# Changing an antibody Fv against HmoB

The target is the ABM domain of the heme-degrading monooxygenase HmoB from Bacillus subtilis.

Target sequence: FAVLNNIAVTQEGRPLFENRFKNRAGKVENEPGFEAIRVLRPLDSDTYVILTLWETESAFQDWQQSGSYKEAHKKRDTSAGIDTTSIF

Starting Fv, with VH and VL each numbered sequentially: VH: QVQLVQSGAEVKKPGASVKVSCKGSGYTFTDQTVHWVRQAPGQRLEWIGEILPSAKVARYNQKFKGRVTLTVDISASTAYMELSSLRSEDTAVYYCARPEEGRIDLSIWGQGTLVTVSS VL: DVVMTQSPLSLPVTPGEPASISCRSSQSLLFIFGMGYLNWYLQKPGQSPQLLIYGISDRASGVPDRFSGSGSGTDFTLKISRVEAEDVGVYYCMQDQYVPFTFGQGTKVEIK

Predicted starting complex, target first:
């Protein structure tokens, strides 16, 4: 099961974004049913894609609904939804 | 052992510029960002910006828009912060800091450089 | 900018007793792939800041297990299970998910 997350990154910010990804904490990698994570560098746009691969859709949904993730979404859902302001 | 050693205290007049140095040792200088953080007397810590030495790419807190420049000298393993058009409210201790390898948090800090701006 | 709000701002403690510091962010900090989180620092008198906790709950190298971090979304907590005299100083939470990176006001912990 594959999930795509779009992140806007300015042309100038690309080396900083890639450096942070390279050095990330990797906490999602420890979730049950997680298989892989990839960063897809855009060729003709400013939108990076983070690809995650999961054993099943329910494994992804369980992570999405985990205590920390669900608490964050619950508060944003009452105000404006998910804010994914990229690290530029 | 990873160390960041900063240049000494500076006294400046309003309108002048200051350039603070931060020499790194005990690691590959180009592998991690160098961040700059200041602390005015009695105030919270304030992030100024960061630079990635390998790409010579910096980004800044917009609060310092047009007044701060971050640079590096890779051959000297040294990062620099230059702040121009100094005001009395720029009086602060200026720190450089960096992450450990494989992390993004600021775990390694310089000793700080006091910059005093007074007429 | 993401505003980080700490409470209390002053925390007198008796040695051997627990301490708890709250940090609240003006927006959620937990929707990222480990590319930013909530960190805790201690600044002892006359010293540079020292990292205690990164990634909400991970202790930095050499930090005693009496320090623990927890929280999610906008609400985060640093706990000291038994305060020691060496723990005095100003504690800061910090977010490094959104530019500019921002710190809380600080919580001064002192022995009463």
């Amino acid at each position: 099961f594959a999930v795509l997350n779009n992140i806007a990154v300015t042309q100038e910010g690309r080396p900083l974004f890639e450096n942070r990804f390279k050095n990330r904490a990797g906490k999602v990698e420890n979730e049950p049913g997680f298989e892989a994570i990839r960063v897809l560098r855009p060729l003709d746009s400013d939108t990076y894609v983070i690809l995650t691969l999961w054993e099943t859709e329910s494994a992804f949904q369980d992570w999405q609904q985990s205590g920390s993730y669900k608490e964050a979404h619950k508060k944003r859902d009452t105000s404006a939804g998910i804010d994914t302001t990229s690290i530029f | 052992q990873v160390q960041l050693v900063q240049s000494g205290a500076e006294v400046k007049k309003p309108g002048a510029s200051v350039k603070v140095s931060c020499k790194g040792s005990g690691y590959t200088f180009t592998d991690q960002t160098v961040h700059w953080v200041r602390q005015a007397p009695g105030q919270r810590l304030e992030w100024i910006g960061e630079i990635l030495p390998s790409a010579k790419v910096a980004r800044y807190n917009q609060k310092f828009k047009g007044r701060v420049t971050l640079t590096v000298d890779i051959s000297a393993s040294t990062a620099y912060m230059e702040l121009s058009s100094l005001r009395s409210e720029d009086t602060a201790v200026y720190y450089c800091a960096r992450p450990e390898e494989g992390r993004i948090d600021l775990s390694i800090w310089g000793q700080g450089t006091l910059v005093t701006v007074s007429s | 900018d993401v505003v980080m709000t700490q409470s209390p701002l002053s925390l007198p403690v008796t040695p051997g007793e627990p301490a708890s510091i709250s940090c609240r962010s003006s927006q959620s900090l937990l929707f990222i792939f480990g590319m930013g989180y909530l960190n805790w620092y201690l600044q002892k008198p006359g010293q540079s800041p020292q990292l205690l906790i990164y990634g909400i709950s991970d202790r930095a190298s050499g930090v005693p297990d009496r320090f623990s971090g927890s929280g999610s979304g906008t609400d985060f907590t640093l706990k000291i299970s038994r305060v020691e005299a060496e723990d005095v100083g100003v504690y800061y939470c910090m977010q490094d998910q959104y530019v500019p990176f921002t710190f809380g006001q600080g919580t001064k912990v002192e022995i009463k």

All structures and shifts in binding described here are computed predictions, not experimental observations.

## Round 1: VL F31D

Could VL F31D cost the binder some of its grip on the target? No, the predicted grip matches that of the starting design, which remains the reference, meaning the best design so far.

In CDR-L1, VL Phe31 has no stable partner, and aspartate only grazes target Ala72. The pose shifts, trading contacts elsewhere, but the ring apparently has little to lose here.

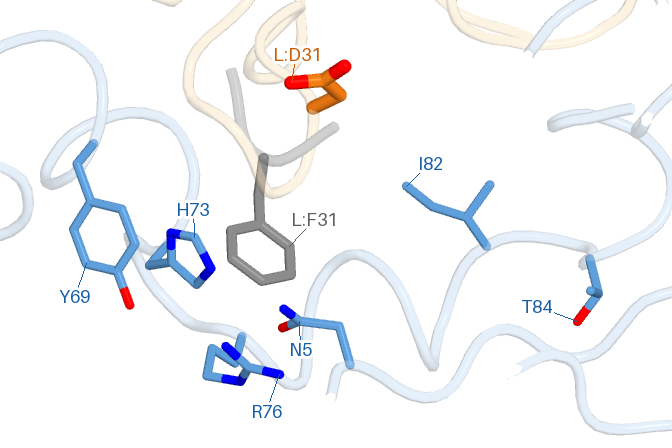
VL F31D near target Tyr69, His73 and Arg76, with the old side chain gray, the new one orange and target residues blue. These views use one predicted model apiece and draw its polar contacts as dashes; the discussion ignores those that don't recur across predictions.

## Round 2: VH V57N

How does VH V57N affect the bound state? Its modelled stability is essentially unaltered, so valine stays.

VH Val57 in CDR-H2 rests against target Pro15 and Leu16. In a shifted pose, asparagine keeps the first contact, loses the second and hydrogen-bonds to the backbone of target Glu12. The polar gain may offset the lost packing.

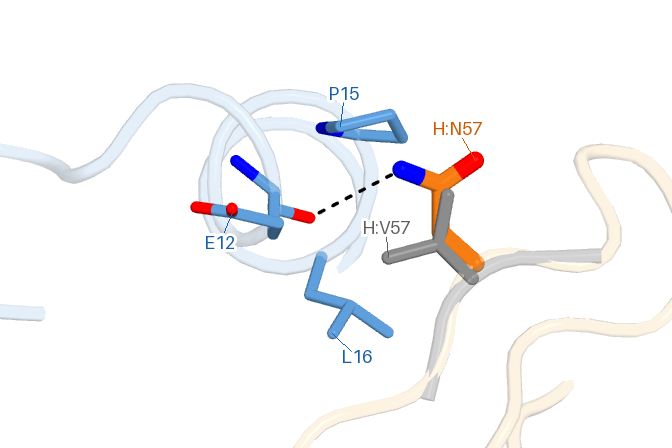
VH V57N beside target Glu12, Pro15 and Leu16.

## Round 3: VH I104T

How does VH I104T stack up against the reference on binding? It is predicted to be roughly level and is not kept.

Both isoleucine and threonine at this CDR-H3 position lie against target Arg20 and Asn23, probably helped by their similar branching. Threonine adds a hydrogen bond to that arginine, but the VL Asp96 backbone loses its own, which may cancel the benefit.

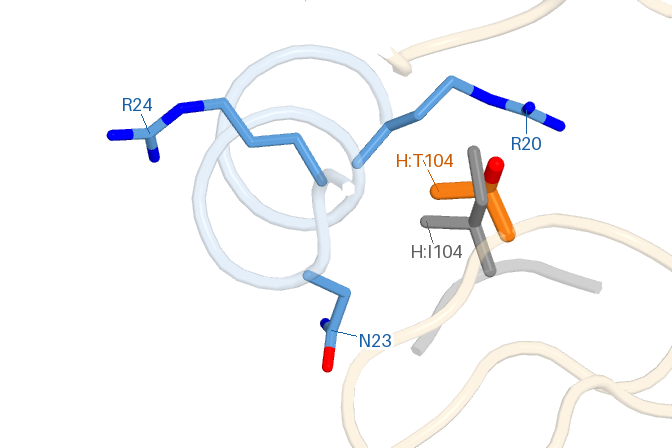
VH I104T with target Arg20, Asn23 and Arg24.

## Round 4: VL S28W

Will VL S28W let the binder engage the target more strongly? No, it is expected to bind about as strongly, and serine stays.

VL Ser28 in CDR-L1 hardly reaches target Ala72, whereas tryptophan leans on target Glu71. The pose shifts and VL Phe33 leaves target Thr52, so the added bulk seems only to redistribute contacts.

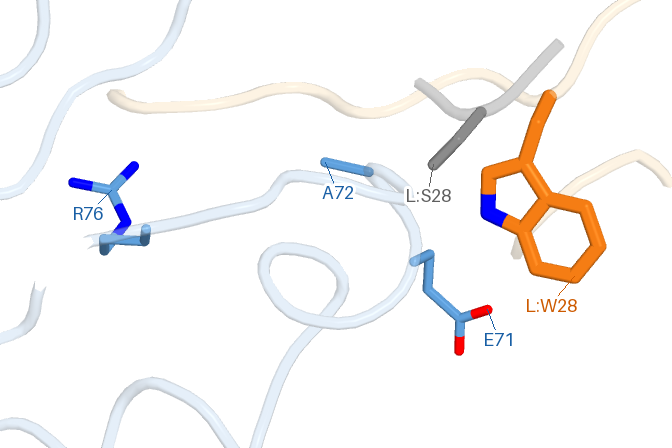
VL S28W near target Glu71, Ala72 and Arg76.

## Round 5: VL L30V

Is VL L30V positive, negative or null for affinity? Most likely null, according to the prediction, so the reference stands.

VL Leu30 in CDR-L1 just brushes target Ala72. The shorter valine nestles against target Tyr69, His73 and Thr84, while VH Ala55 loses target Pro15. The contacts do not explain why the extra packing brings no gain.

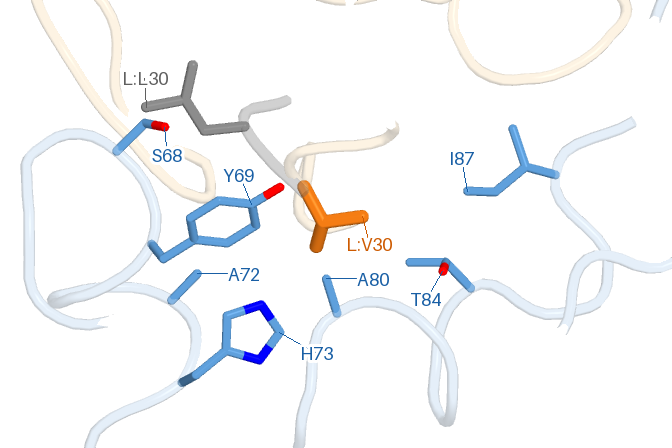
VL L30V among target Tyr69, Ala72, His73 and Thr84.

## Round 6: VL M35Q

Could VL M35Q loosen the binder's grip? Yes, the predicted grip loosens, and the change is dropped.

VL Met35 in CDR-L1 sits against target Phe17, Arg20 and Phe21, with its backbone hydrogen-bonded to the arginine. As the pose shifts, glutamine instead meets target Arg24 and bonds to the backbone of target Ala25. These contacts from a neutral amide may be too little to repay the lost hydrophobic packing.

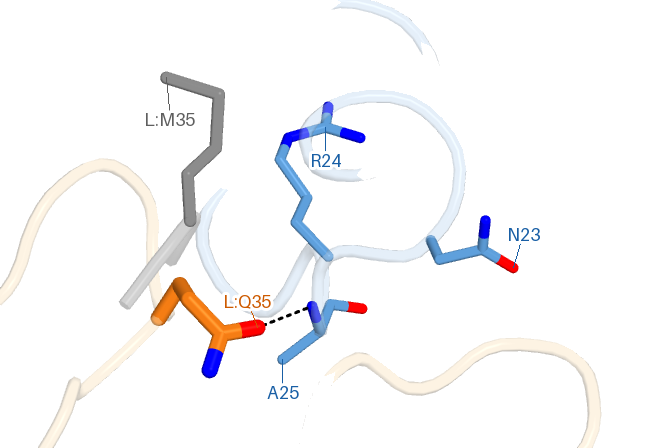
VL M35Q near target Asn23, Arg24 and Ala25, with the old binder laid onto the new pose.

## Round 7: VH R103I

What does VH R103I do to the bound state? The modelled complex is probably destabilised, so arginine stays.

Either residue at this CDR-H3 position makes only glancing contact with target Asn23, so direct contacts offer no explanation. Neighbouring VH Gly102 rearranges its backbone hydrogen bonds, which suggests an indirect effect through the loop's shape.

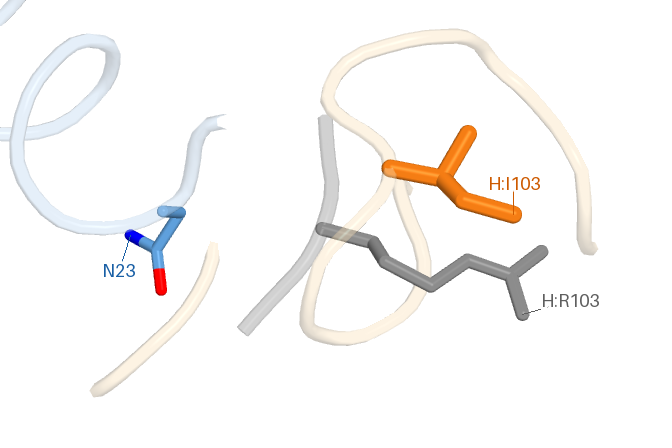
VH R103I beside target Asn23.

## Round 8: VL M35D

How does VL M35D compare with the reference? It is slightly ahead in predicted binding and becomes the new reference.

The pose shifts, and methionine's contacts with target Phe17, Arg20 and Phe21 give way to an aspartate that rests on target Ala25 and hydrogen-bonds to the backbones of target Gly26 and Lys27. VL Ile32, VL Phe33 and VL Tyr37 gain packing, while VH Gln32 loses its bond to target Asn23.

Glutamine also gives up methionine's packing, so the difference presumably lies in what replaces it. A short carboxylate is well suited to accepting bonds from backbone NH groups, particularly in a target loop carrying the positive Arg24 and Lys27.

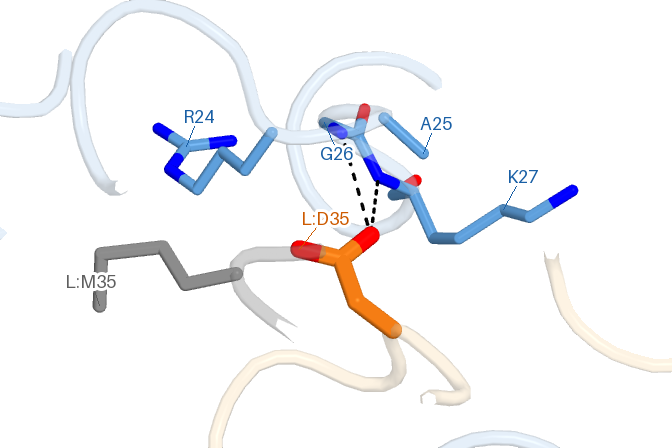
VL M35D by target Arg24, Ala25, Gly26 and Lys27, with the old binder laid onto the new pose.

## Round 9: VL F101Y

Will VL F101Y make the binder engage more strongly? No, predicted binding is about that of the reference, now carrying VL M35D, and phenylalanine stays.

Both rings at this CDR-L3 position lie against target Arg20. Tyrosine adds a hydrogen bond to it, which may do little more than replace bonds to water.

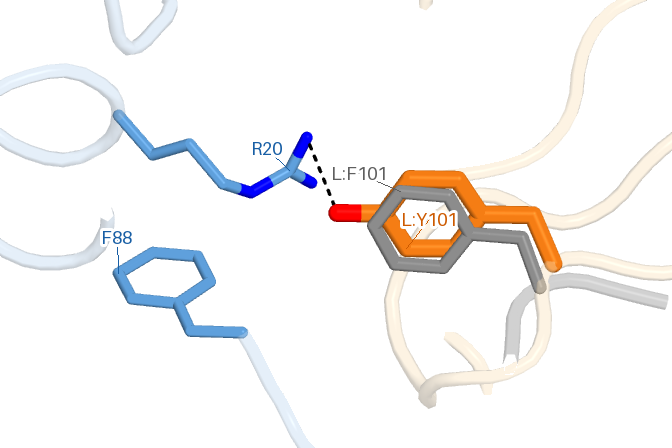
VL F101Y with target Arg20 and Phe88.

## Round 10: VH G102Y

How would you rate VH G102Y for affinity: positive, negative or null? The computed effect is most likely null, so glycine stays.

VH Gly102 in CDR-H3 skims target Asn23. Tyrosine hydrogen-bonds to that residue through its backbone, but its ring finds no steady partner, which may be why the added size earns nothing.

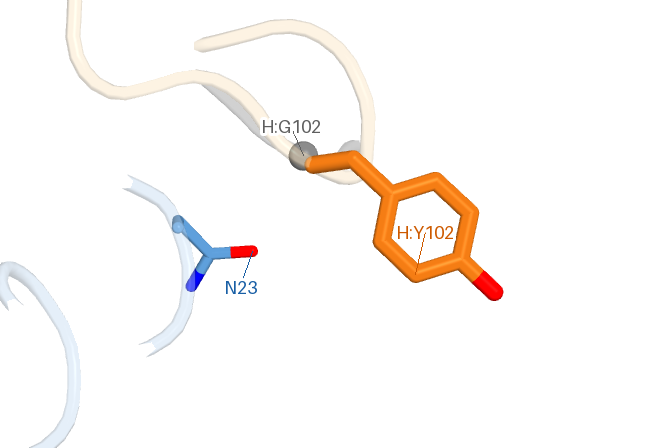
VH G102Y beside target Asn23.

## Round 11: VL I32Y

Could VL I32Y weaken the binder's hold? Yes, the modelled hold weakens, and isoleucine is retained.

VL Ile32 in CDR-L1 packs against target Asn5, on a strand. Tyrosine instead meets target Ser86 and bonds to the backbone of target Thr84. The pose shifts, and neighbouring VL Phe33 gains target Ile7 but loses target Val28 and Thr52. The larger, more polar side chain may unseat this part of the loop.

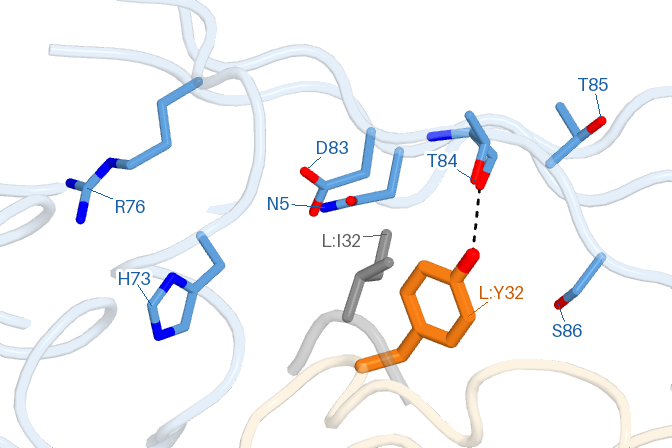
VL I32Y near target Asn5, Thr84 and Ser86.

## Round 12: VL D96E

How would you characterise the impact of VL D96E on the bound state? Predicted stability is about the same, and the reference stands.

This CDR-L3 position bonds to target Arg20 through its backbone both before and after, which plausibly makes side-chain length unimportant. Contacts shuffle elsewhere, including the loss of VL Phe101 packing against the same arginine.

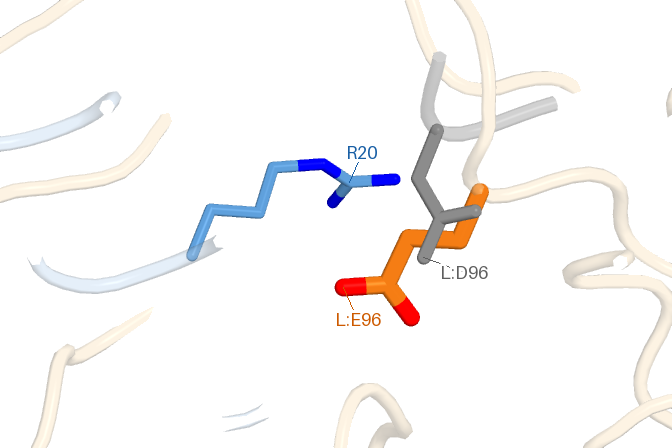
VL D96E beside target Arg20.

## Round 13: VL D58W

Where does VL D58W stand against the reference? It is roughly level in computed binding and is not adopted.

VL Asp58 in CDR-L2 forms a salt bridge with target Lys27 in the starting design but scarcely reaches it in the current reference. Tryptophan makes no lasting contact, so the position now appears peripheral.

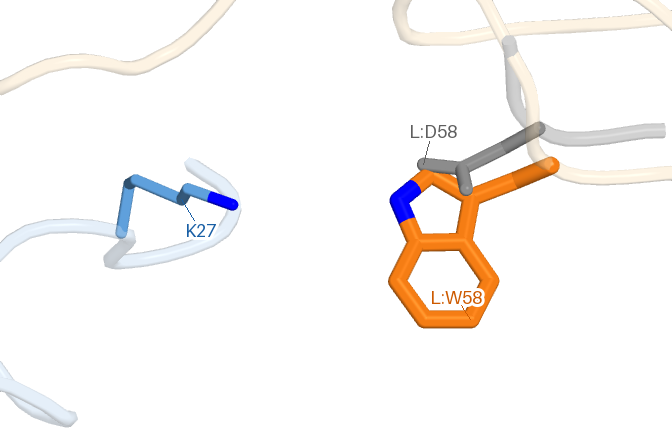
VL D58W with target Lys27.

## Round 14: VL Q97L

Will VL Q97L let the binder hold the target more strongly? Yes, predicted binding is stronger, and the change joins VL M35D in the reference.

VL Gln97 in CDR-L3 touches target Ile87. Leucine packs against both target Ile87 and Phe88 and forms a backbone-to-backbone hydrogen bond with the latter. A nonpolar side chain probably suits this hydrophobic pair better and may help the main chains align. Elsewhere, VL Gln27 gains contacts with target Asp77 and Ile82, and VL Ile32 with target Ile7.

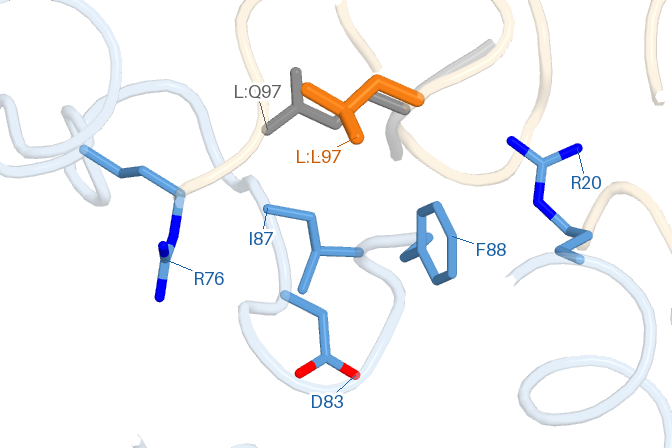
VL Q97L with target Ile87 and Phe88.

## Round 15: VL F31G

Does VL F31G count as positive, negative or null for affinity? The prediction is most likely null, and phenylalanine stays.

Unlike in round 1, VL Phe31 now lies against target Ile7, Ile87 and Phe88, and glycine leaves only faint contacts. New interactions elsewhere, including a salt bridge from VH Arg59 to target Asp83, may compensate for the missing ring.

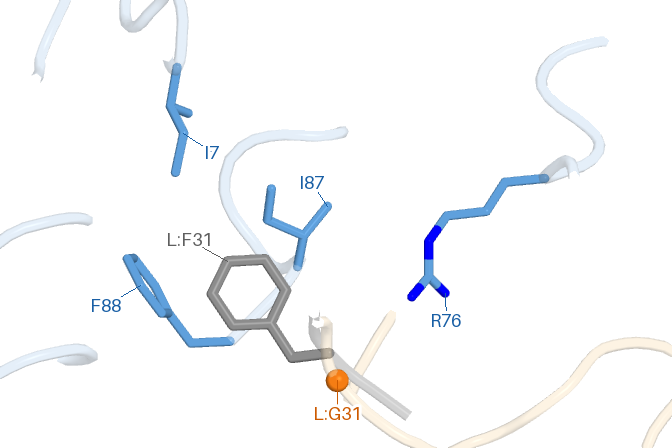
VL F31G among target Ile7, Arg76, Ile87 and Phe88.

## Round 16: VL V99Y

Could VL V99Y cost the binder some grip? No, the expected grip stays as before, and so does the reference.

Both residues at this CDR-L3 position pair their backbone with that of target Ser86. Tyrosine adds packing against target Phe88, but VH Arg59 loses its bond to that residue's backbone and its contact with target Leu16, possibly an even exchange.

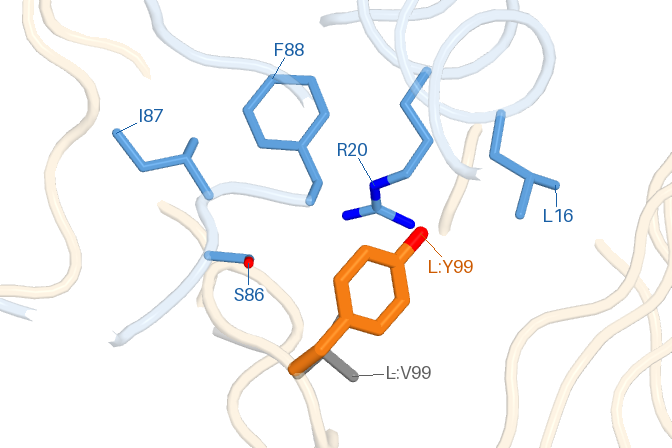
VL V99Y near target Leu16, Ser86 and Phe88.

## Round 17: VL L30V

How does VL L30V affect the bound state of the current reference? Modelled stability is essentially unaltered, as in round 5, and leucine stays.

VL Leu30 now rests on target Glu71 and Ala72, and valine does the same. Either aliphatic side chain seems sufficient for this helical surface.

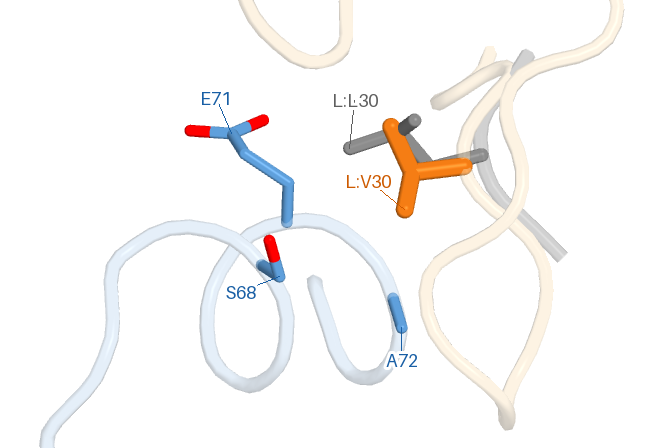
VL L30V beside target Ser68, Glu71 and Ala72.

## Round 18: VL F101Q

How does VL F101Q measure up to the reference? It falls slightly behind in predicted binding and is set aside.

VL Phe101 lies against target Arg20, which glutamine hardly contacts. Together with the tolerated tyrosine, this suggests that a ring suits the arginine, perhaps through cation–π attraction. The inference is tentative, since round 12 loses that packing without a penalty.

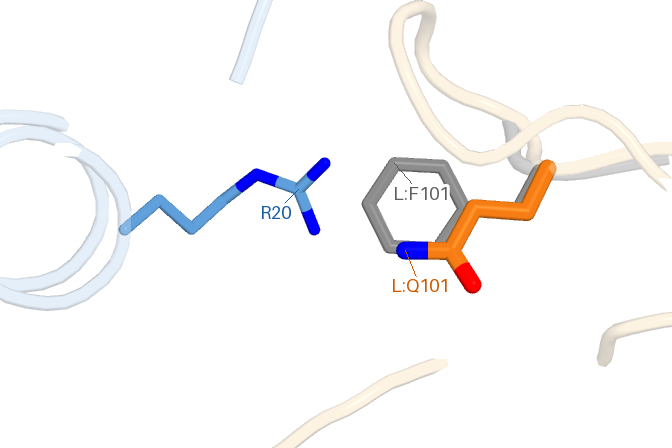
VL F101Q beside target Arg20.

## Round 19: VL S28I

Will VL S28I let the binder engage more strongly? Yes, slightly more strongly in the prediction, and the change is kept.

VL Ser28 only grazes target Glu71. Isoleucine lies against target Lys74, and its backbone hydrogen-bonds to target Arg76, although VL Tyr98 stops packing against that arginine. The branched hydrocarbon may suit lysine's aliphatic stem. Tryptophan's neutral result in round 4 suggests that bulk alone is insufficient, though that test uses an earlier reference.

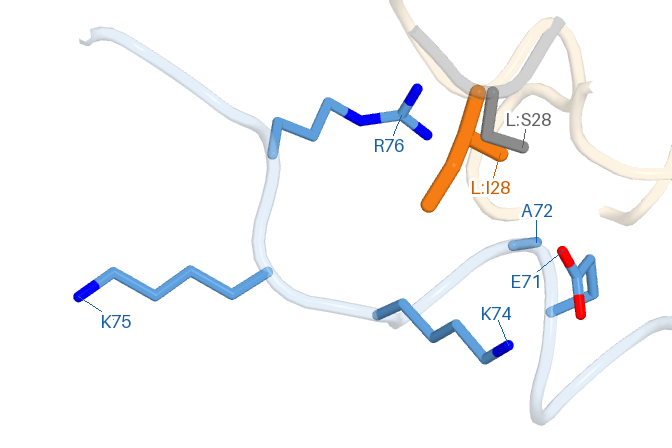
VL S28I near target Glu71, Lys74 and Arg76.

## VL S28I/M35D/Q97L

The best design overall carries VL S28I/M35D/Q97L: VH: QVQLVQSGAEVKKPGASVKVSCKGSGYTFTDQTVHWVRQAPGQRLEWIGEILPSAKVARYNQKFKGRVTLTVDISASTAYMELSSLRSEDTAVYYCARPEEGRIDLSIWGQGTLVTVSS VL: DVVMTQSPLSLPVTPGEPASISCRSSQILLFIFGDGYLNWYLQKPGQSPQLLIYGISDRASGVPDRFSGSGSGTDFTLKISRVEAEDVGVYYCMQDLYVPFTFGQGTKVEIK

Its predicted binding is far better than that of the starting design, and its interface is modelled with moderate confidence.

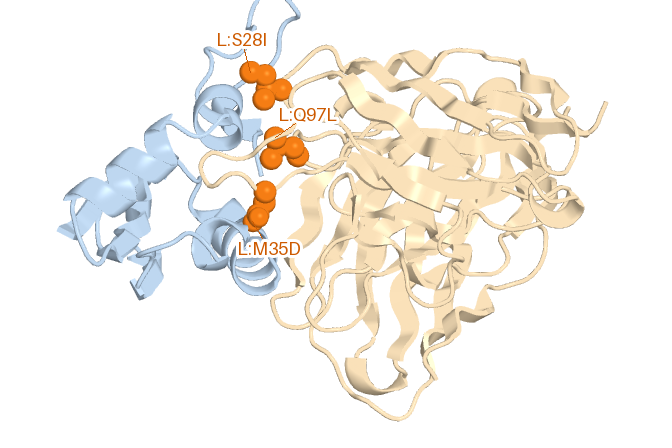
The whole complex, with the target pale blue, the binder pale orange and the VL S28I/M35D/Q97L side chains as orange spheres.

## What this target wants from a binder

The predictions favor an interface carried largely by CDR-L1 and CDR-L3. They favor leucine at VL 97 against target Ile87 and Phe88 and, more mildly, aspartate at VL 35 for the backbone of target Gly26 and Lys27, and isoleucine at VL 28 against target Lys74.

Around these, the modelled complex places the aliphatic VL Ile32 on target Asn5 and Ile7. The aromatic VL Phe33, never itself varied, sits among target Asn5, Phe21, Val28, Ile37, Ile50 and Thr52. Target Arg20 meets VH Ile104, the VL Asp96 backbone and a preferably aromatic VL 101, while CDR-H2 covers target Pro15, Leu16 and Asn19.

The predictions disfavor tyrosine at VL 32, glutamine at VL 35, probably isoleucine at VH 103 and, slightly, glutamine at VL 101. Extra bulk or an added hydrogen bond often leaves computed binding where it was, so judge each new contact together with what the rest of the interface gives up.